Substitutions in a nanobody modelled against a Mur ligase-like protein

The target was a bacterial Mur ligase-like protein, possibly a single domain of it: MIRRKLKEIEKMAKGFNLAEEYEEIYIEGISTDSRSIKKGQLFITLIGENFNGHNFLEKAIENGAIATLWAKSEPIPPLDFPIIARCRILQLA

The starting nanobody, numbered sequentially along its chain, was: QVQLVETGGGLVQPGGSLKLSCAASGSISSFNRVGWYRQAPGKQRELVATMLRGGTIFSEDSVKGRFTISRDNAKNTVYLQMNSLKPEDTAVYYCNADYYRYYYEDYWGQGTQVTVSS

Predicted structure:
Amino acid sequence: MIRRKLKEIEKMAKGFNLAEEYEEIYIEGISTDSRSIKKGQLFITLIGENFNGHNFLEKAIENGAIATLWAKSEPIPPLDFPIIARCRILQLA
Amino acid sequence: QVQLVETGGGLVQPGGSLKLSCAASGSISSFNRVGWYRQAPGKQRELVATMLRGGTIFSEDSVKGRFTISRDNAKNTVYLQMNSLKPEDTAVYYCNADYYRYYYEDYWGQGTQVTVSS
């Protein structure tokens, strides 16, 4: 189980938009599949030819995600929820 | 330690209503999410409704329009108003809250039985 602070993840991802109140939160793992999210995980959005991970944030939250890494180019949802934005999308291989 | 205690379950006829309450031993305004889950015999526990600290609500499709989650921070209580009850709503209903200011923690109540039967 990888445990990392959101402020460190923002720095490692060269991200922005993380609200100050969320900086000290530790995530307990990551997942790119909203259906397999476990409580405490970071949901990382991917985009592929027939898939856009940004459409699945609600499912990820329902399954226990506590934060997301989100492409700046996608509309940022106005939720009281930790969102780390980044300039480049992450591609589904 | 935060304790969650559910009340309000019981036996009700189809089409009836119940209101569940979940009393917390600590401030519910500090939780990141509060919510209700249910578990029918022989099935996995499933989300019924959850509310983010900012008030955004997510509900399972089968209960949308019938069940309403709410909370009263002054009373440290979370509610589930259940209307138009159906036999398939029969389950043990659990209150859940989570907190992830630093490390992830979640808390569960002991559950309250809801039985919808003629």
């Amino acid at each position: 189980m990888i445990r990392r602070k959101l402020k460190e993840i923002e720095k490692m991802a060269k991200g922005f938009n993380l609200a100050e109140e969320y900086e000290e939160i530790y995530i307990e793992g990551i997942s790119t599949d909203s259906r397999s999210i476990k409580k405490g995980q970071l949901f990382i959005t991917l985009i592929g030819e027939n898939f856009n991970g940004h459409n699945f944030l609600e499912k990820a939250i329902e399954n226990g995600a506590i934060a997301t890494l989100w492409a700046k180019s996608e509309p940022i949802p106005p939720l009281d929820f930790p969102i780390i934005a980044r300039c480049r999308i992450l591609q589904l291989a | 330690q935060v304790q969650l205690v559910e009340t309000g379950g019981g036996l009700v006829q189809p089409g009836g209503s119940l209101k569940l309450s979940c009393a917390a031993s600590g401030s519910i305004s500090s939780f990141n999410r509060v919510g209700w889950y249910r578990q029918a015999p022989g099935k996995q526990r499933e989300l019924v409704a959850t509310m983010l600290r900012g008030g955004t609500i997510f509900s399972e499709d089968s209960v949308k329009g019938r069940f309403t989650i709410s909370r009263d921070n002054a009373k440290n209580t979370v509610y589930l108003q259940m209307n138009s009850l159906k036999p398939e709503d029969t389950a043990v209903y659990y209150c859940n809250a989570d907190y992830y200011r630093y490390y992830y923690e979640d808390y569960w109540g002991q559950g309250t039985q809801v039985t919808v039967s003629s």

All the complexes here were computer models, and the binding outcomes drawn from them are predictions rather than measurements.

N96->L, in the nanobody's CDR3, was predicted to be strongly deleterious relative to the starting design, which served as the first template. The asparagine had only grazed target K39, yet with leucine the nanobody could not be placed reliably. So slight a contact does not explain so large a loss.

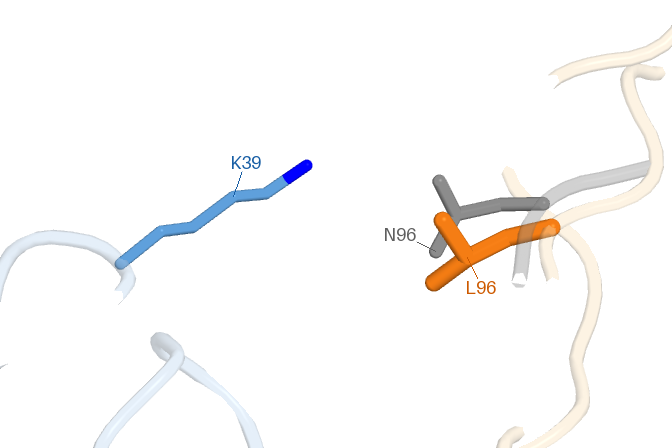
N96->L beside target K39, with the old side chain in gray, the new one in orange and the target in blue. Here and below, any dashes link polar atoms that lie close in one sampled model; the discussion ignores those that don't recur across predictions.

With R53->H in CDR2, the modelled interaction got weaker. The arginine had formed salt bridges with target E21 and D80, and the variant had no dependable binding mode. Histidine is shorter and mostly uncharged at neutral pH, so it was probably a poorer partner for those carboxylates.

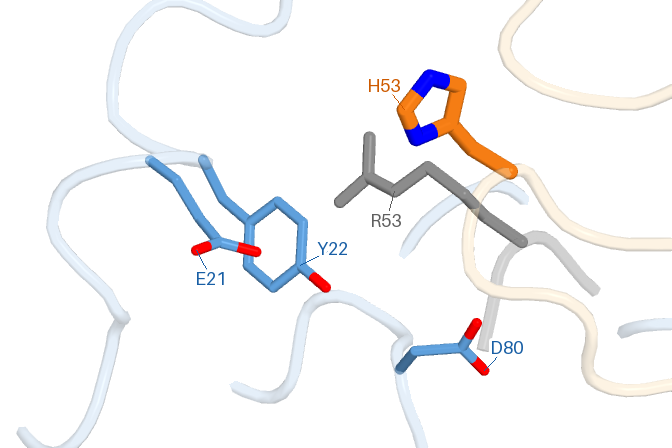
R53->H with target E21, Y22 and D80.

Y102->L + Y103->K, both in CDR3, was expected to be a much weaker binder. In the template, Y102 lay against target E24 and shared a backbone hydrogen bond with target Y26, while Y103 rested on target R3 and Y26. The variant gave no convincing complex. Losing both rings or putting a lysine near target R3 could have been responsible.

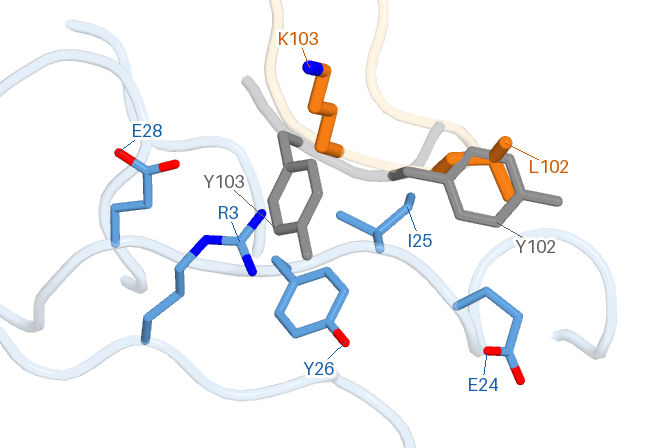
Y102->L + Y103->K with target R3, E24, I25, Y26 and E28.

R33->T + T56->L, spanning CDR1 and CDR2, made the modelled interaction far weaker and left the nanobody's position uncertain. R33 had hydrogen bonded to the backbone of target I61, G64 and A65, and T56 had touched target L79. Threonine probably could not reach those backbone groups, though the substitution at 56 may also have contributed.

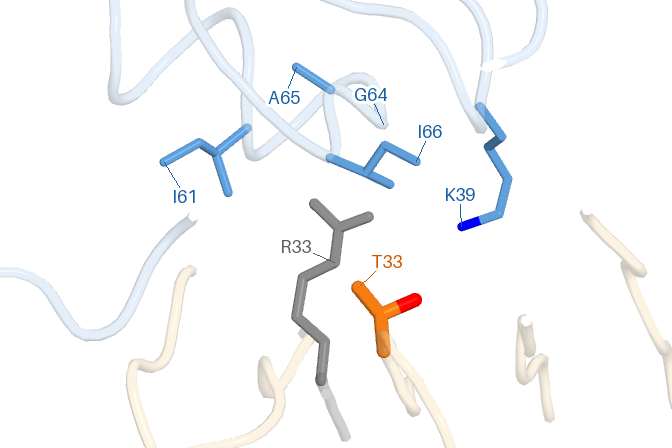
R33->T with target K39, I61, G64, A65 and I66.

Y100->W, in CDR3, was predicted to be beneficial. The tyrosine had sat on target I25, I66 and P82, and tryptophan kept those contacts while also reaching target F81. Its larger ring system plausibly covered this hydrophobic patch more fully. Elsewhere, binder N96 gained a hydrogen bond to target K39, binder D106 came against the same lysine, and binder Y104 met target E28. This variant became the template.

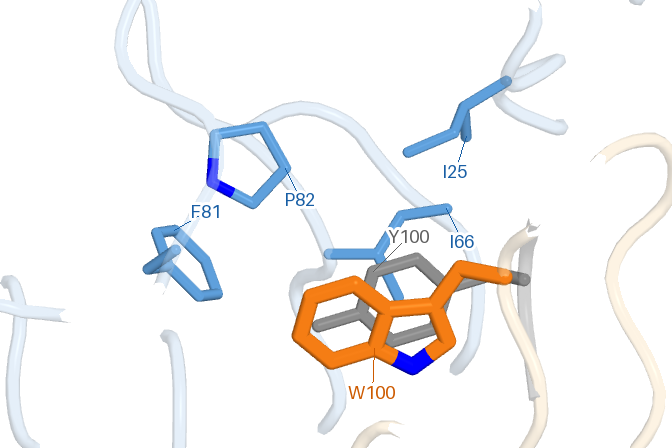
Y100->W with target I25, I66, F81 and P82.

Further along CDR3, Y104->P gave what was expected to be a weaker binder. The tyrosine had contacted target E28, K39, G40 and I66. Proline kept target E28 and I66 and added Y26, but lost K39 and G40, suggesting that its compact ring could not span the same surface.

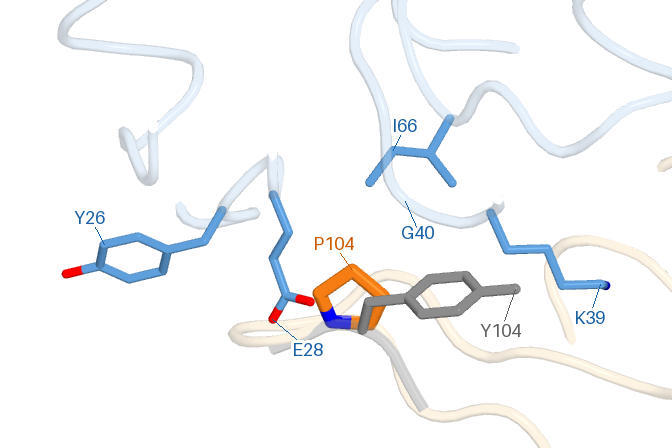
Y104->P with target Y26, E28, K39, G40 and I66.

R53->S was predicted to be strongly deleterious. The salt bridges to target E21 and D80 disappeared, leaving serine only brushing D80. Binder L52 and the backbone of binder G54 made new contacts with that aspartate, but these apparently could not replace a long, positively charged side chain.

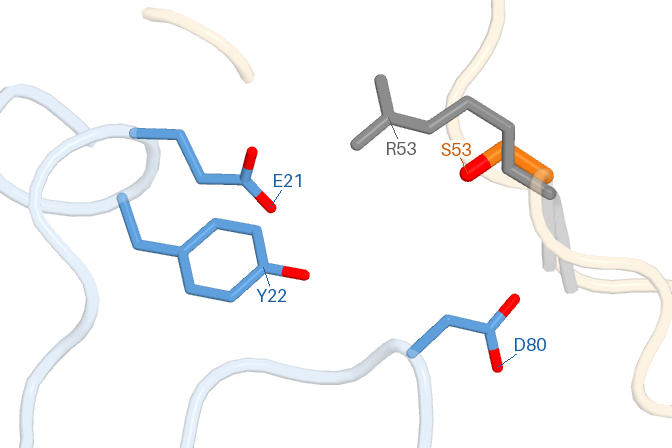
R53->S with target E21, Y22 and D80.

After R33->W, the modelled interaction got much weaker, and no trustworthy arrangement emerged. Arginine offers several hydrogen bond donors on a flexible arm, which presumably suited the backbone of target I61, G64 and A65 at the end of a helix. A rigid indole with one donor would struggle to imitate that.

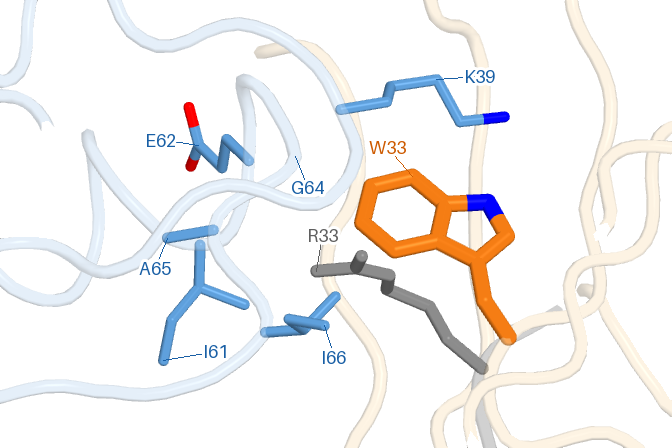
R33->W with target K39, I61, E62, G64, A65 and I66.

Y103->D was predicted to be deleterious. Where the tyrosine had lain against target R3 and Y26, aspartate formed a salt bridge with R3 but lost Y26. Binder Y104 also let go of target E28, and binder D106 of target K39. The new charge pair seemed to be worth less than the packing it displaced.

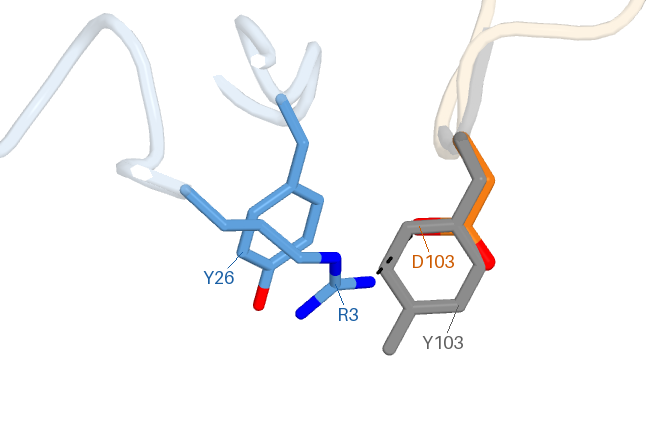
Y103->D with target R3 and Y26.

R101->S, in CDR3, was predicted to be neutral, and the template kept its arginine. Both side chains only skimmed target E24 and I25, so there was probably little to gain or lose.

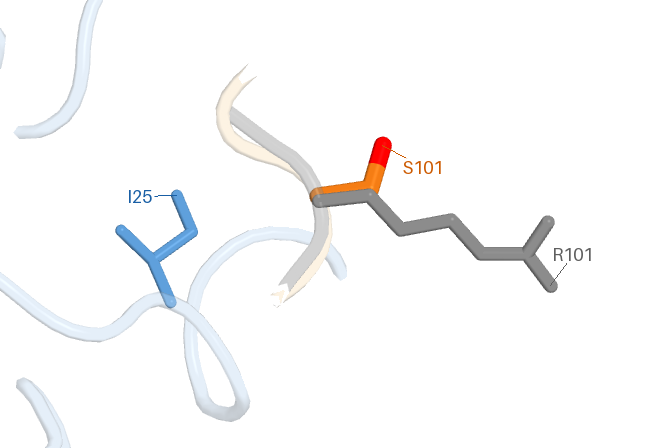
R101->S with target I25.

W100->D + R101->A was expected to be a far weaker binder, and its placement on the target was unresolved. Since position 101 had tolerated serine, the likelier cause was the aspartate, which put a small charged group where tryptophan had covered the nonpolar target residues I25, I66, F81 and P82.

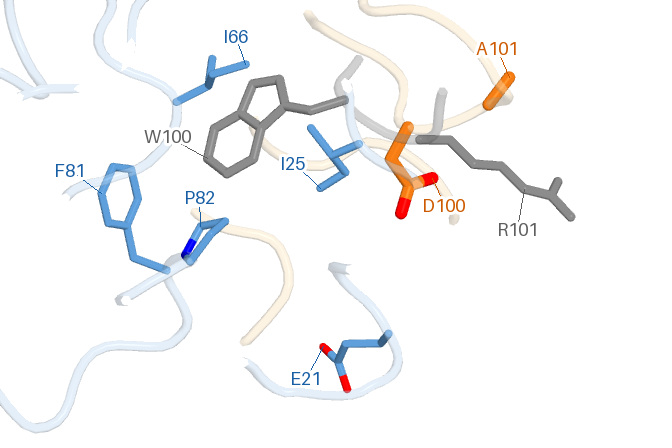
W100->D + R101->A with target E21, I25, I66, F81 and P82.

R53->L weakened the modelled interaction sharply, with no reliable complex to inspect. Leucine has some bulk but cannot pair with target E21 or D80. Taken with the histidine and serine variants, this suggested that the position needed arginine's charge and reach.

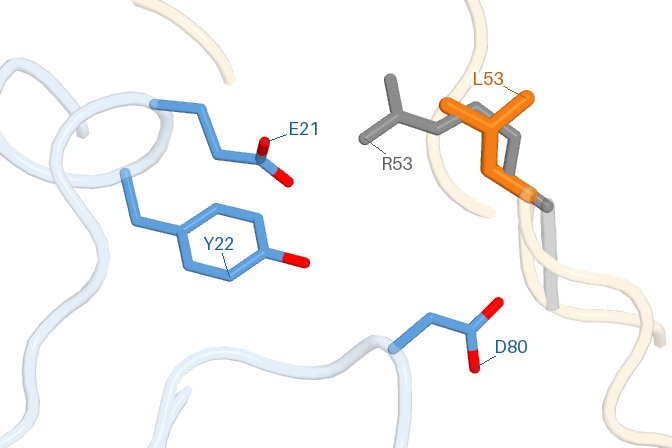
R53->L with target E21, Y22 and D80.

The combination R53->L + W100->D was predicted to be strongly deleterious. It removed both the partner for target E21 and D80 and the ring over the hydrophobic patch, and the nanobody found no well-defined position. R53->L had caused a large loss alone, so this said little more about position 100.

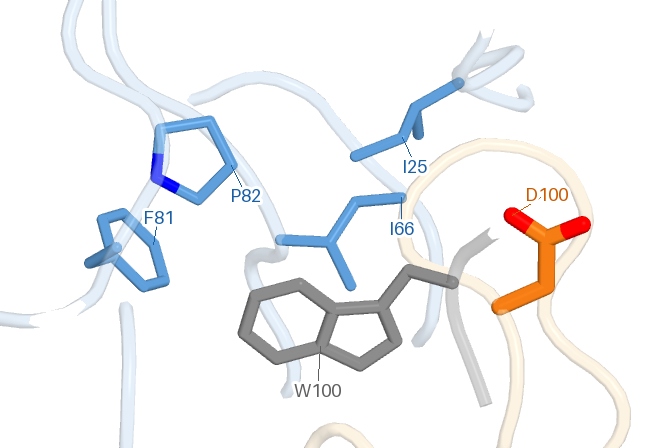
W100->D, with the variant laid onto the template's pose, beside target I25, I66, F81 and P82.

With Y103->F + Y104->S, the nanobody was expected to be a weaker binder. Phenylalanine preserved the contacts with target R3 and Y26 and added E28. Serine, however, lost target E28 and K39 and hardly reached G40 and I66. That pointed to the missing ring at 104, in line with the proline variant, although neither substitution was tried alone.

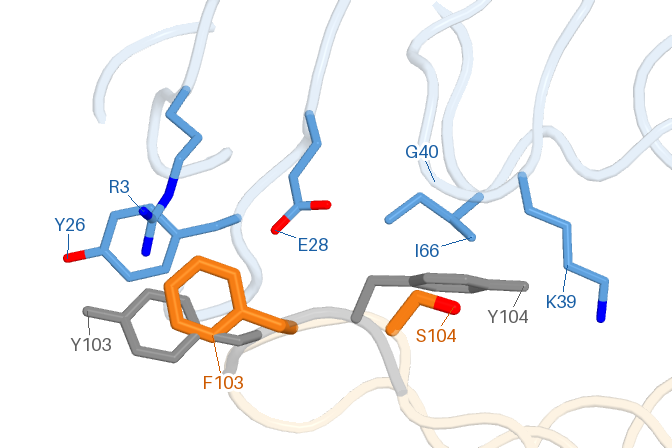
Y103->F + Y104->S with target R3, Y26, E28, K39, G40 and I66.

With D98->E + Y102->K, both in CDR3, the modelled interaction got stronger. D98 had made no steady contact, whereas glutamate, one methylene longer, formed a salt bridge with target K39. Binder framework residue Y37 also came against that lysine. K102 gave up the tyrosine's contact with target E24 but kept the backbone hydrogen bond to target Y26 and now lay along that residue. The salt bridge was an attractive explanation, but the two effects could not be separated. Both substitutions joined W100 in the new template.

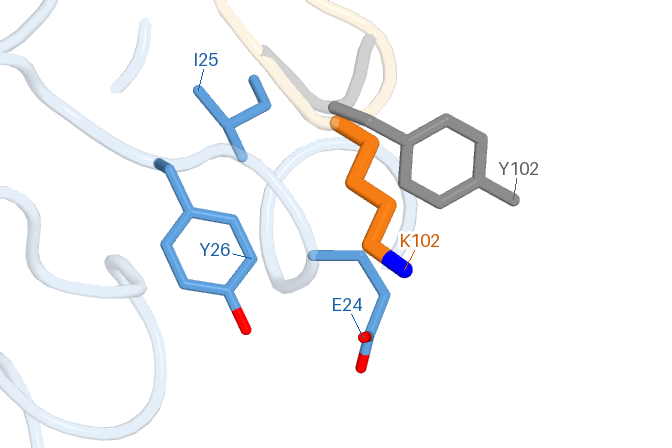
Y102->K with target E24, I25 and Y26.

R101->A left the modelled interaction about the same and was not carried forward. Alanine, like arginine, made only glancing contact with target E24 and I25. This strengthened the case that W100->D had driven the loss when the two were paired on the earlier template.

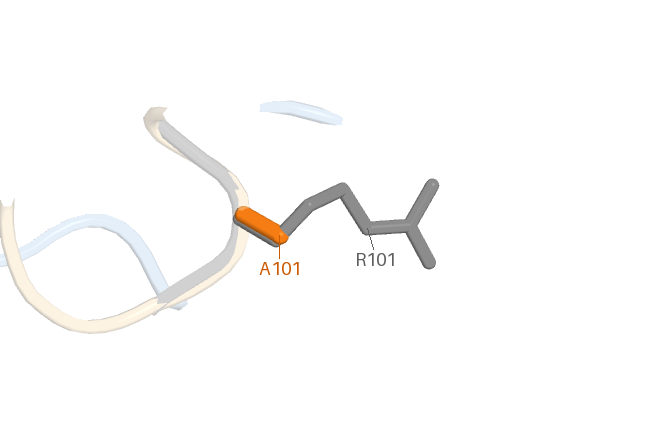
R101->A, with no target residue near enough to be drawn.

W100->Y + K102->R was predicted to be deleterious. Arginine reproduced the lysine's contacts with target Y26, while tyrosine held target I25 and I66 but lost F81 and P82. Binder R33 also lost its hold on target G64, although it no longer sat close to the like charge of target K39. Reduced coverage at 100 seemed the likelier cause, given the earlier result for Y100->W alone.

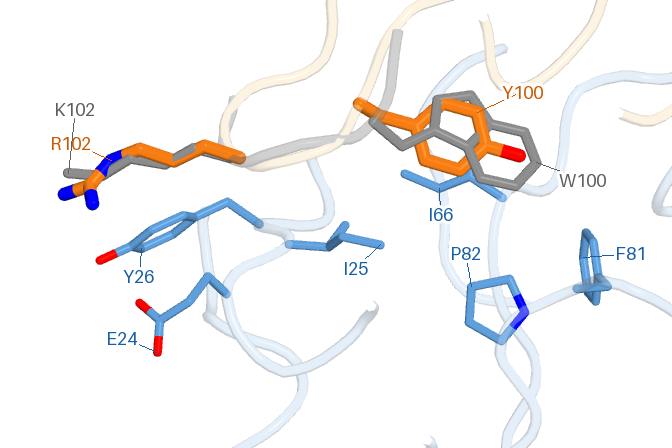
W100->Y + K102->R with target E24, I25, Y26, I66, F81 and P82.

N32->I, in CDR1, was expected to give a much weaker binder. The asparagine had scarcely met target Y22, yet the variant could not be positioned with confidence. The contacts did not account for this, though a change in the loop carrying binder R33 was one possibility.

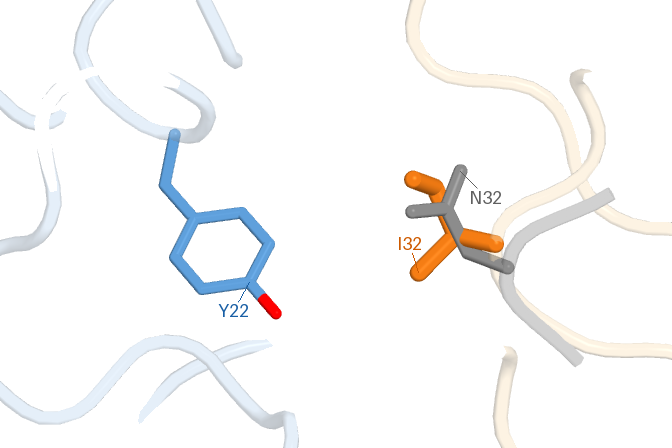
N32->I with target Y22.

The best design overall carried D98->E + Y100->W + Y102->K. It was expected to be a far stronger binder than the starting nanobody, with moderate confidence in its modelled interface. Its sequence was: QVQLVETGGGLVQPGGSLKLSCAASGSISSFNRVGWYRQAPGKQRELVATMLRGGTIFSEDSVKGRFTISRDNAKNTVYLQMNSLKPEDTAVYYCNAEYWRKYYEDYWGQGTQVTVSS

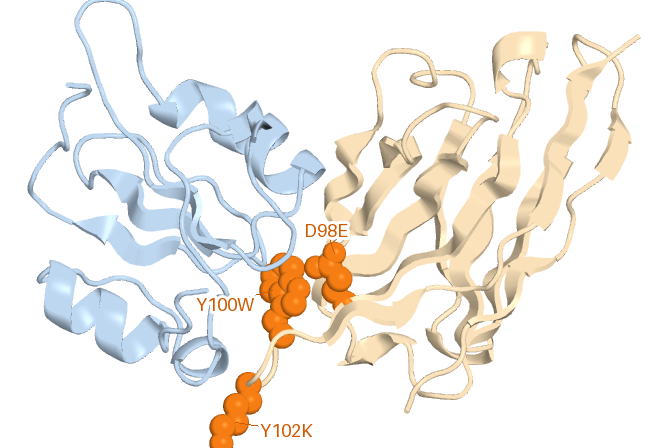
The whole final complex, with the target in pale blue, the nanobody in pale orange and the side chains from D98->E + Y100->W + Y102->K as orange spheres.

For this target, the predictions favored aromatic packing from CDR3: tryptophan at binder position 100 over target I25, I66, F81 and P82, a ring at 103 against target R3 and Y26, and tyrosine at 104 across target E28, K39, G40 and I66. They also favored two arginines, one at 53 facing target E21 and D80 (only the E21 salt bridge remained in the final model) and one at 33 bonding to the backbone of target I61, G64 and A65.

Glutamate at 98 and lysine at 102 were favored as a pair. The glutamate joined binder Y37, N96, D106 and W108 around target K39, while the backbone bond from 102 to target Y26 persisted with tyrosine, lysine or arginine. Position 101 tolerated serine and alanine. The predictions argued against putting aspartate on the hydrophobic patch, removing the rings at 103 or 104, replacing either anchoring arginine, or swapping binder N32 or N96 for a branched hydrophobic residue, however minor their contacts looked.